Changing a minibinder against translation initiation factor IF-3

The surface this binder covers on translation initiation factor IF-3, from a Planctomycetota bacterium, is a stretch of helix and the loops beside it, with polar and charged side chains surrounding a few nonpolar ones. The binder has 82 residues and meets that surface with its second and third helices. All structures and binding effects here come from computer modelling, and none has been measured.

Target sequence: MTQTYRVNRQIRVPEVRLIDHEGNQIGVVTIEDARRRADDANLDLVEVSPNVDPPVCRILDFGKFKYEQRKKEKGGAAKKHASQVKELRVRPAIGDHDLEYRIQQGRGFLSEGYKVQVVCVFKGRQMAHPQLGRQVIMEVVEKLSDICKVDGSPKLMGNRMTTLLVRK

Starting binder: SEDEKILRALVEEAKAIAEKAMAAETVEEGKKYLKQLKNIYKKLEKIGDDSPEVEEVGKELLKEFSALHLEAMKKLEELEAQ

Predicted complex (target, then binder):
């Protein structure tokens, strides 16, 4: 928690721009008037914008506000990219060094919160032998299994076998 | 042709490896032999891609290789289920 908010008696400025519990801008009022209004509503006076003059304060339930701020910070980084999918493309005959490079790319994407679609592309006569690509996909899944789970079985569609990886 | 001889030798090597894979007693052994089969597959596909004149023989040999590979994968799945 990197943000600390001043509340109630901690706010020591003489005047504040007040927003009431319904979101109405009351305007610039004395700190005493702002505290009285918060007390009348049985809520807290919270200094939400300390770096402006006069500071902006809101009347709200500080416990609930803290909970929502923690919820945003806790899930924010991982949730940033949750709807975004990165593609990790391989071939059935991929070499060990190239495969390791692809695995490290996938690890990076998963660490940043992306979903990763592993795509094995078949070419020519390989299309009749999909288990050759399934071996490669299974190796990628195994090597990334410490940080992800598979969202469905590998599925062959046209010349591609795909599976989706999601962060644990 | 020379490429055909190489392809046939690769499939014979795959047969020997598949026999070892079918005799494997541990998951680690099974994975080792499947990796060896993957390396043979890489060589087989490189020749097939680079040599259009052996395309039909390459298709036949890939079919034979694929059957060997499938049996080795089934054996590994059995070992993993134990």
């Amino acid at each position: 928690m990197t943000q600390t908010y001043r509340v109630n008696r901690q706010i020591r400025v003489p005047e504040v721009r007040l927003i009431d519990h319904e979101g109405n801008q009351i305007g610039v009022v004395t700190i005493e008037d702002a505290r009285r209004r918060a007390d009348d509503a049985n809520l807290d006076l919270v200094e939400v914008s300390p770096n402006v003059d006069p500071p902006v304060c809101r009347i709200l339930d500080f416990g609930k506000f803290k909970y929502e701020q923690r919820k945003k910070e806790k899930g924010g980084a991982a949730k940033k990219h949750a709807s975004q999918v990165k593609e990790l493309r391989v071939r059935p005959a991929i070499g060990d060094h190239d495969l390791e490079y692809r695995i490290q790319q996938g690890r990076g994407f998963l660490s940043e919160g992306y979903k990763v679609q592993v795509v094995c592309v078949f070419k020519g006569r390989q299309m009749a032998h999909p288990q050759l690509g399934r071996q490669v996909i299974m190796e990628v899944v195994e090597k990334l299994s410490d940080i992800c789970k598979v969202d469905g079985s590998p599925k062959l569609m046209g010349n591609r076998m795909t599976t989706l990886l999601v962060r644990k | 042709s020379e490429d055909e001889k190489i392809l046939r030798a690769l499939v014979e090597e795959a047969k020997a490896i598949a026999e070892k894979a079918m005799a494997a007693e541990t998951v680690e052994e099974g994975k080792k032999y499947l990796k060896q089969l993957k390396n043979i597959y890489k060589k087989l596909e490189k020749i097939g891609d680079d040599s259009p004149e052996v395309e039909e023989v390459g298709k036949e040999l890939l079919k034979e290789f694929s059957a060997l590979h499938l049996e080795a994968m089934k054996k590994l799945e059995e070992l993993e289920a134990q």

From helix 2, binder K31, K35, K38 and E45 form salt bridges with the target, while Y41 lies against target P92, A93 and L132. Helix 3 runs along target R125, H129, Q131, L132 and Q135. Each variant is compared with the baseline, meaning the best design so far.

Introducing L62M into the binder sharply decreases its predicted affinity for the target. L62, on helix 3, rests against target R125 and H129, but with methionine the model cannot place the binder confidently. Methionine is also nonpolar, so the site may need leucine's compact, branched shape. The starting design remains the baseline.

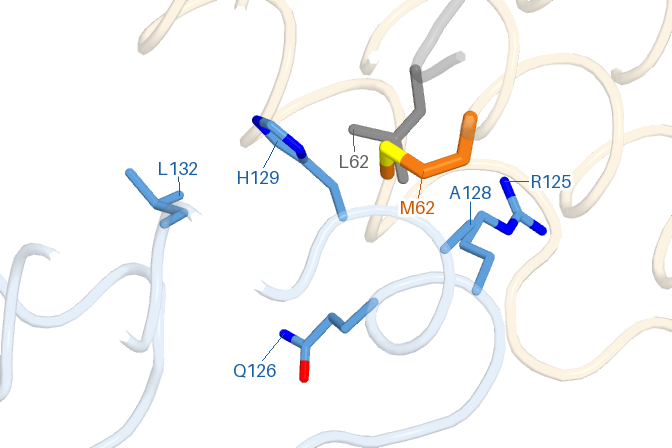
L62M near target R125, H129 and L132, with the old side chain gray, the new one orange and target residues blue. Here and below, any dashes link polar atoms that lie close in one sampled model; the text goes by what most predictions agree on, which may be fewer bonds.

Binding after L34Q is predicted to be much weaker. Binder L34, on helix 2, has a hydrogen bond with target Q135 that involves the backbone, and the variant has no reliable bound structure. That bond alone does not explain the loss, though a polar amide might disturb the packing that positions the helix. L34 stays.

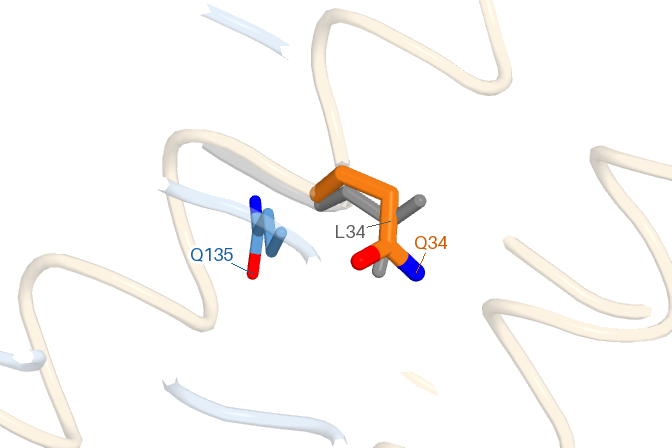
L34Q beside target Q135, with the variant overlaid on the earlier design's pose.

Following F65I, the modelled complex shows impaired binding. The ring of F65, on helix 3, sits against target L132, one of the few nonpolar side chains here. With isoleucine the binder's placement becomes uncertain. It is shorter and branches near the backbone, so it probably covers L132 less well, and the change is dropped.

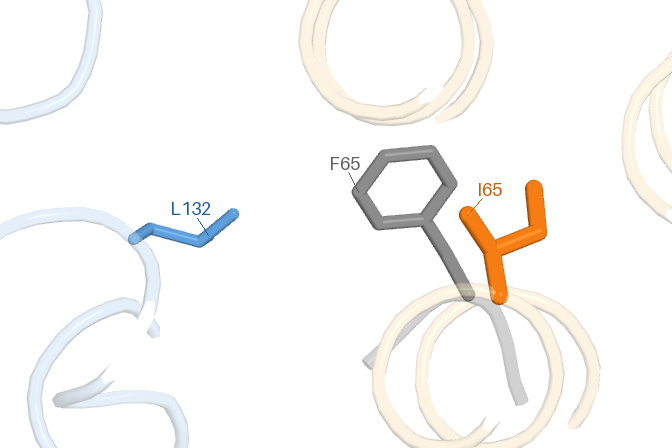
F65I beside target L132.

If the binder undergoes D50E, its complex with the target is expected to form far more readily. Neither aspartate nor glutamate at this helix 2 position keeps a steady contact with the target. A salt bridge does appear elsewhere, between binder E77 and target R134. The effect therefore looks indirect, perhaps because glutamate suits a helix better, but the contacts do not establish the cause. D50E joins the baseline.

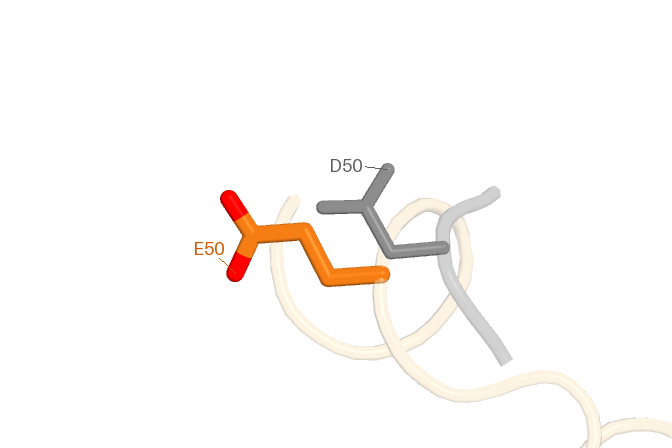
D50E, with no target residue close enough to be drawn.

With L70S, the predicted affinity of the binder for the target falls steeply. L70, on helix 3, leans on target Q131, whereas serine hardly reaches it. Even a polar residue like glutamine has a carbon stem to pack against, and a small side chain likely leaves that exposed. The baseline keeps L70.

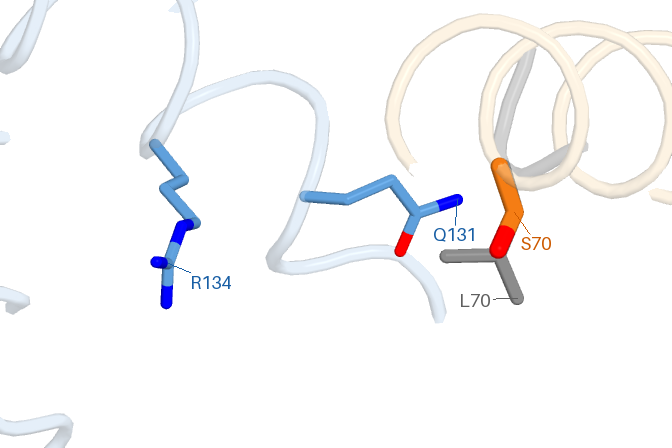
L70S near target Q131 and R134.

With S66N, computed binding comes out much weaker than for the baseline. Binder S66, on helix 3, fits against target H129 and hydrogen bonds to both H129 and Q131, including a backbone bond with the latter. The asparagine variant does not settle into a dependable pose. An amide can make hydrogen bonds too, but it may be too large for a spot where the chains come so close. S66 is retained.

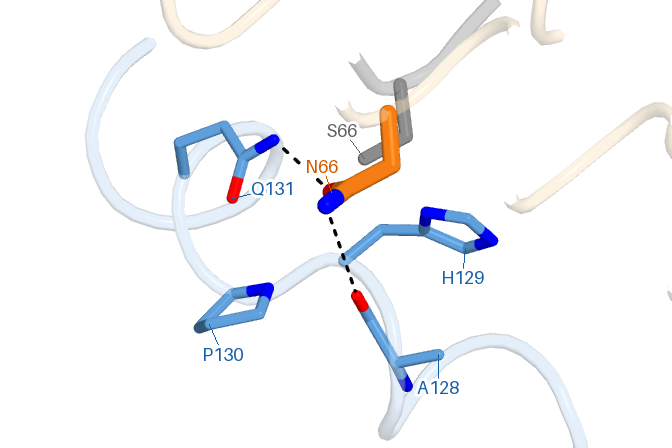
S66N beside target A128, H129, P130 and Q131.

Introducing L70E greatly lowers the binder's modelled affinity. Glutamate still lies against target Q131, as leucine does, so simply reaching that residue is not enough. Taken with the serine result, this suggests that position 70 needs nonpolar bulk, and leucine stays.

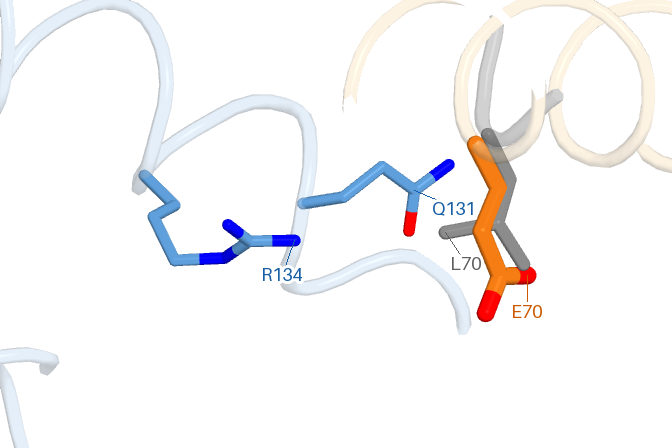
L70E near target Q131 and R134.

Binding after N39Q is weaker in the prediction. Binder N39, on helix 2, only grazes target D96, while the longer glutamine makes a hydrogen bond to it. The contacts do not account for the loss, and they show that an added hydrogen bond need not improve a design. The change is discarded.

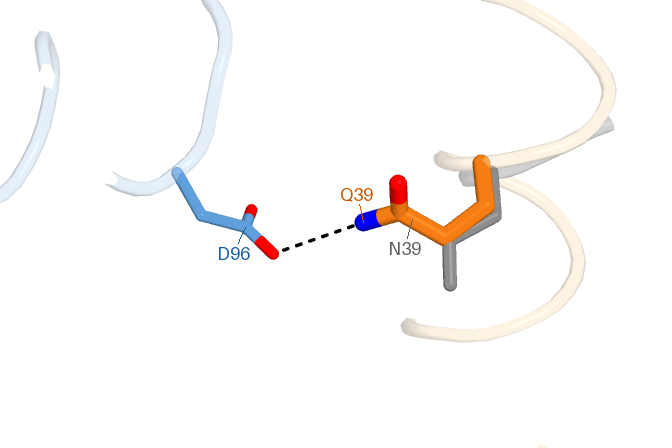
N39Q beside target D96.

Following H69L, the complex shows severely impaired binding in the model. H69, on helix 3, touches target Q131, L132 and Q135 and hydrogen bonds to Q135. With leucine, no trustworthy pose emerges. Histidine offers a flat ring and polar nitrogens together, which plausibly suits this mixed patch, whereas leucine's side chain cannot make the hydrogen bond. H69 remains.

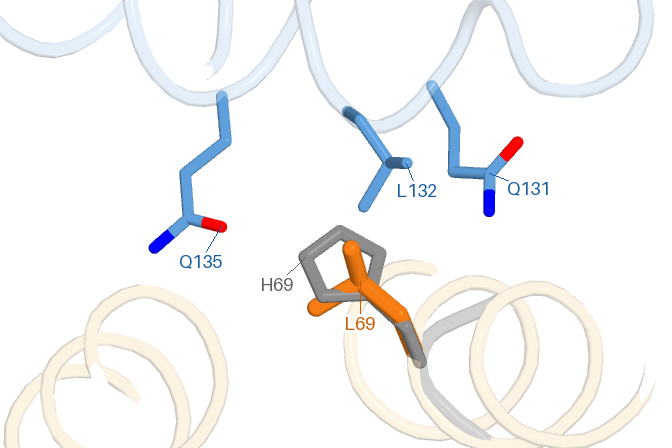
H69L near target Q131, L132 and Q135, with the variant overlaid on the earlier design's pose.

If the binder undergoes D49E, the complex is predicted to form much less readily. In the baseline, D49 on helix 2 makes salt bridges with target K123 and R125. Glutamate keeps the charge, yet the model is no longer sure where the binder sits. The extra methylene may put the carboxylate out of position for its two partners. D49 is kept.

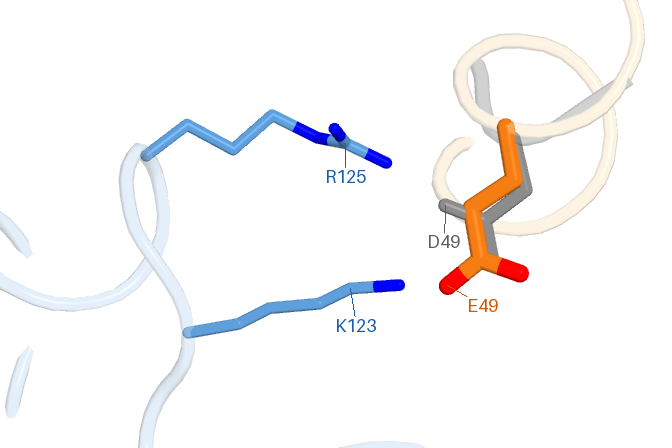
D49E near target K123 and R125, with the variant overlaid on the earlier design's pose.

With L62F, the computed affinity drops a long way. Leucine's contacts with target R125 and H129 again give way to an uncertain pose. Since both a flexible chain and a large ring fare badly, the likely requirement is a close match in shape, and the baseline is unchanged.

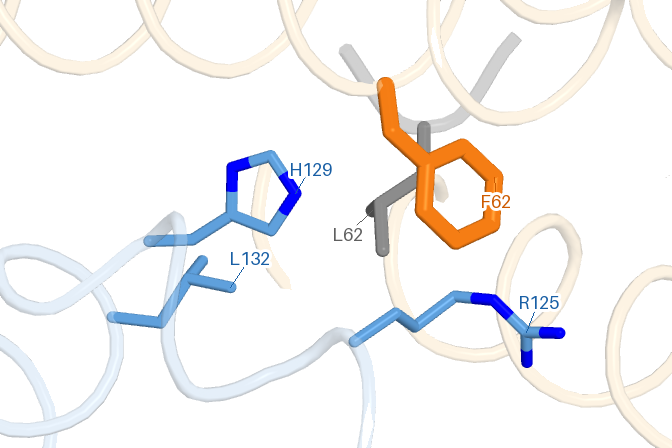
L62F near target R125, H129 and L132.

With F65N, predicted binding comes out far below the baseline. The ring that covers target L132 becomes a small polar amide, and the bound arrangement cannot be modelled with confidence. This loss is larger than with isoleucine, which fits a position that needs both size and nonpolar character. F65 stays.

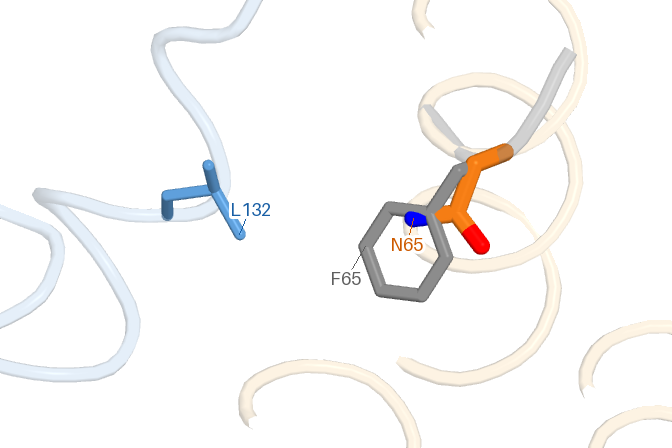
F65N beside target L132.

Introducing H69Y strongly decreases the expected affinity. Tyrosine keeps a ring and a polar group, but the model finds no convincing pose to replace histidine's fit against target Q131, L132 and Q135. Its hydroxyl sits much farther out than histidine's nitrogens. Together with H69L, this points to a need for a compact ring that can hydrogen bond at short range, so H69 is retained.

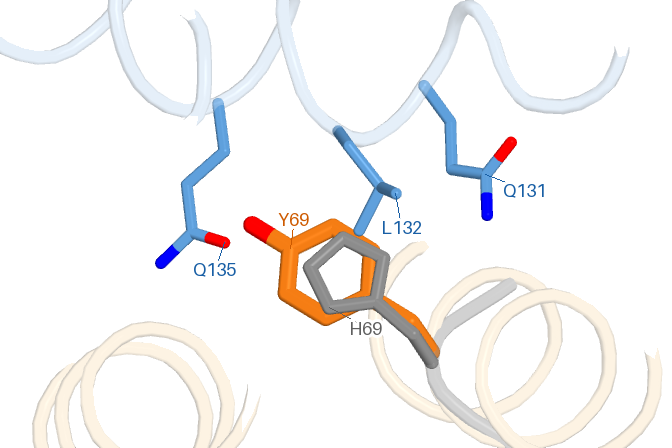
H69Y near target Q131, L132 and Q135, with the variant overlaid on the earlier design's pose.

Binding after E45D is modelled as stronger. In the baseline, E45 on helix 2 touches target A93, forms a salt bridge with R125 and hydrogen bonds to Q126. Aspartate keeps all of this and adds a salt bridge with K123 and a backbone hydrogen bond with R125. The shorter side chain appears to fit this basic loop more snugly.

Other contacts shift too. Binder K38 picks up a hydrogen bond to the backbone of target I94 and loses a salt bridge with E139, while binder K42 loses its contact with target A93 and its salt bridge with D96. E45D is carried forward alongside D50E.

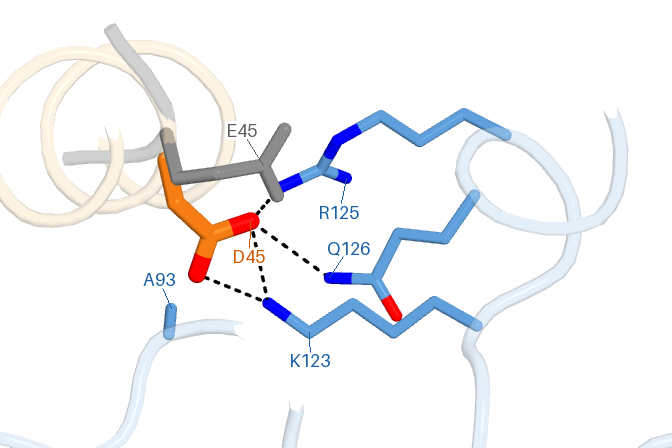
E45D among target A93, K123, R125 and Q126.

Following G48M, the complex shows improved binding in the calculation. Glycine at this helix 2 position makes only marginal contact with target R125, whereas methionine lies against it. Arginine has a long carbon stem that can take nonpolar packing, and replacing glycine may also steady the helix. G48M enters the baseline.

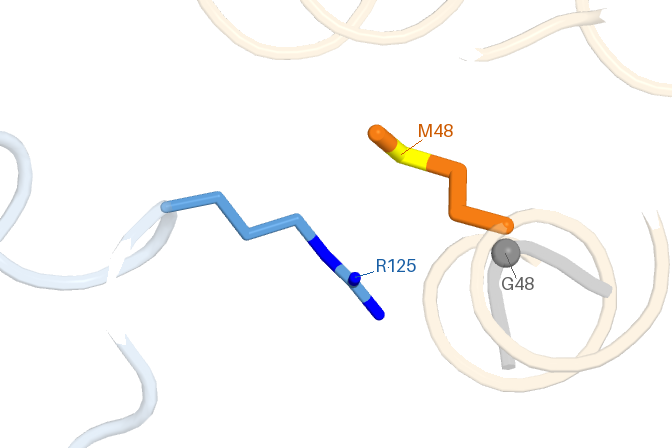
G48M beside target R125.

If the binder undergoes D45N, the complex is expected to form less readily. Asparagine still touches target A93 and hydrogen bonds to R125 and Q126, but the salt bridges with K123 and R125 are gone. Elsewhere, binder K38 and L62 lose their packing on target Q135 and H129 respectively, and binder Y41 loses its hydrogen bond to target Q126. The two side chains are nearly the same size, so the negative charge is probably what matters. D45 stays.

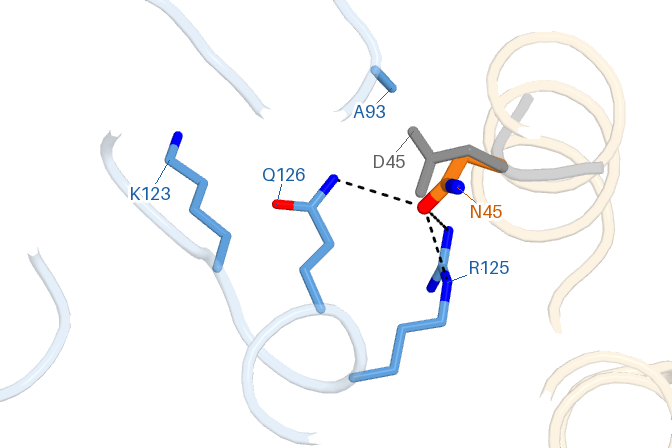
D45N among target A93, K123, R125 and Q126.

The best design overall carries E45D, G48M and D50E. Its predicted binding is far better than that of the start, and its interface is modelled with confidence.

Final binder: SEDEKILRALVEEAKAIAEKAMAAETVEEGKKYLKQLKNIYKKLDKIMDESPEVEEVGKELLKEFSALHLEAMKKLEELEAQ

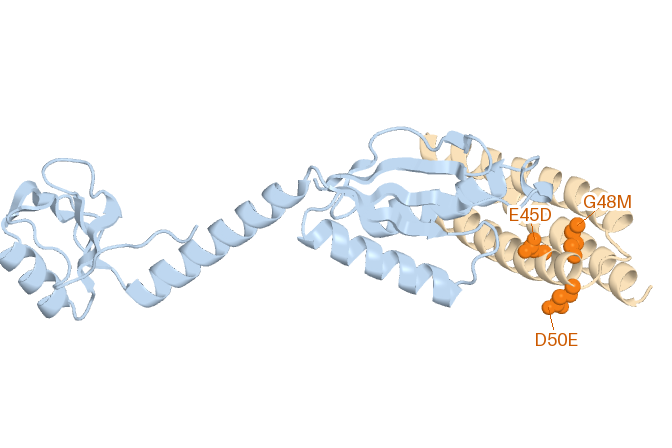
The final complex, with the target pale blue, the binder pale orange and the side chains that differ from the start as orange spheres.

Against this target, the predictions favor short acidic side chains at binder positions 45 and 49, facing target K123 and R125, with methionine at 48 covering R125. They also favor glutamate at 50 and leucine at 34, for reasons that are less clear. Binder K31, K38 and Y41 contact the target in both the starting and final models, but are never varied, so their importance is untested.

On helix 3, the predictions favor a close fit: leucine at 62 against target R125 and H129, phenylalanine at 65 over L132, a small serine at 66 bonding to H129 and Q131, histidine at 69 bonding to Q135, and leucine at 70 against Q131. They disfavor lengthening either aspartate at 45 or 49, removing the charge at 45, enlarging 66, reshaping 62, 65 or 69, putting polar residues at 34, 65 or 70, and extending 39 to glutamine to reach target D96.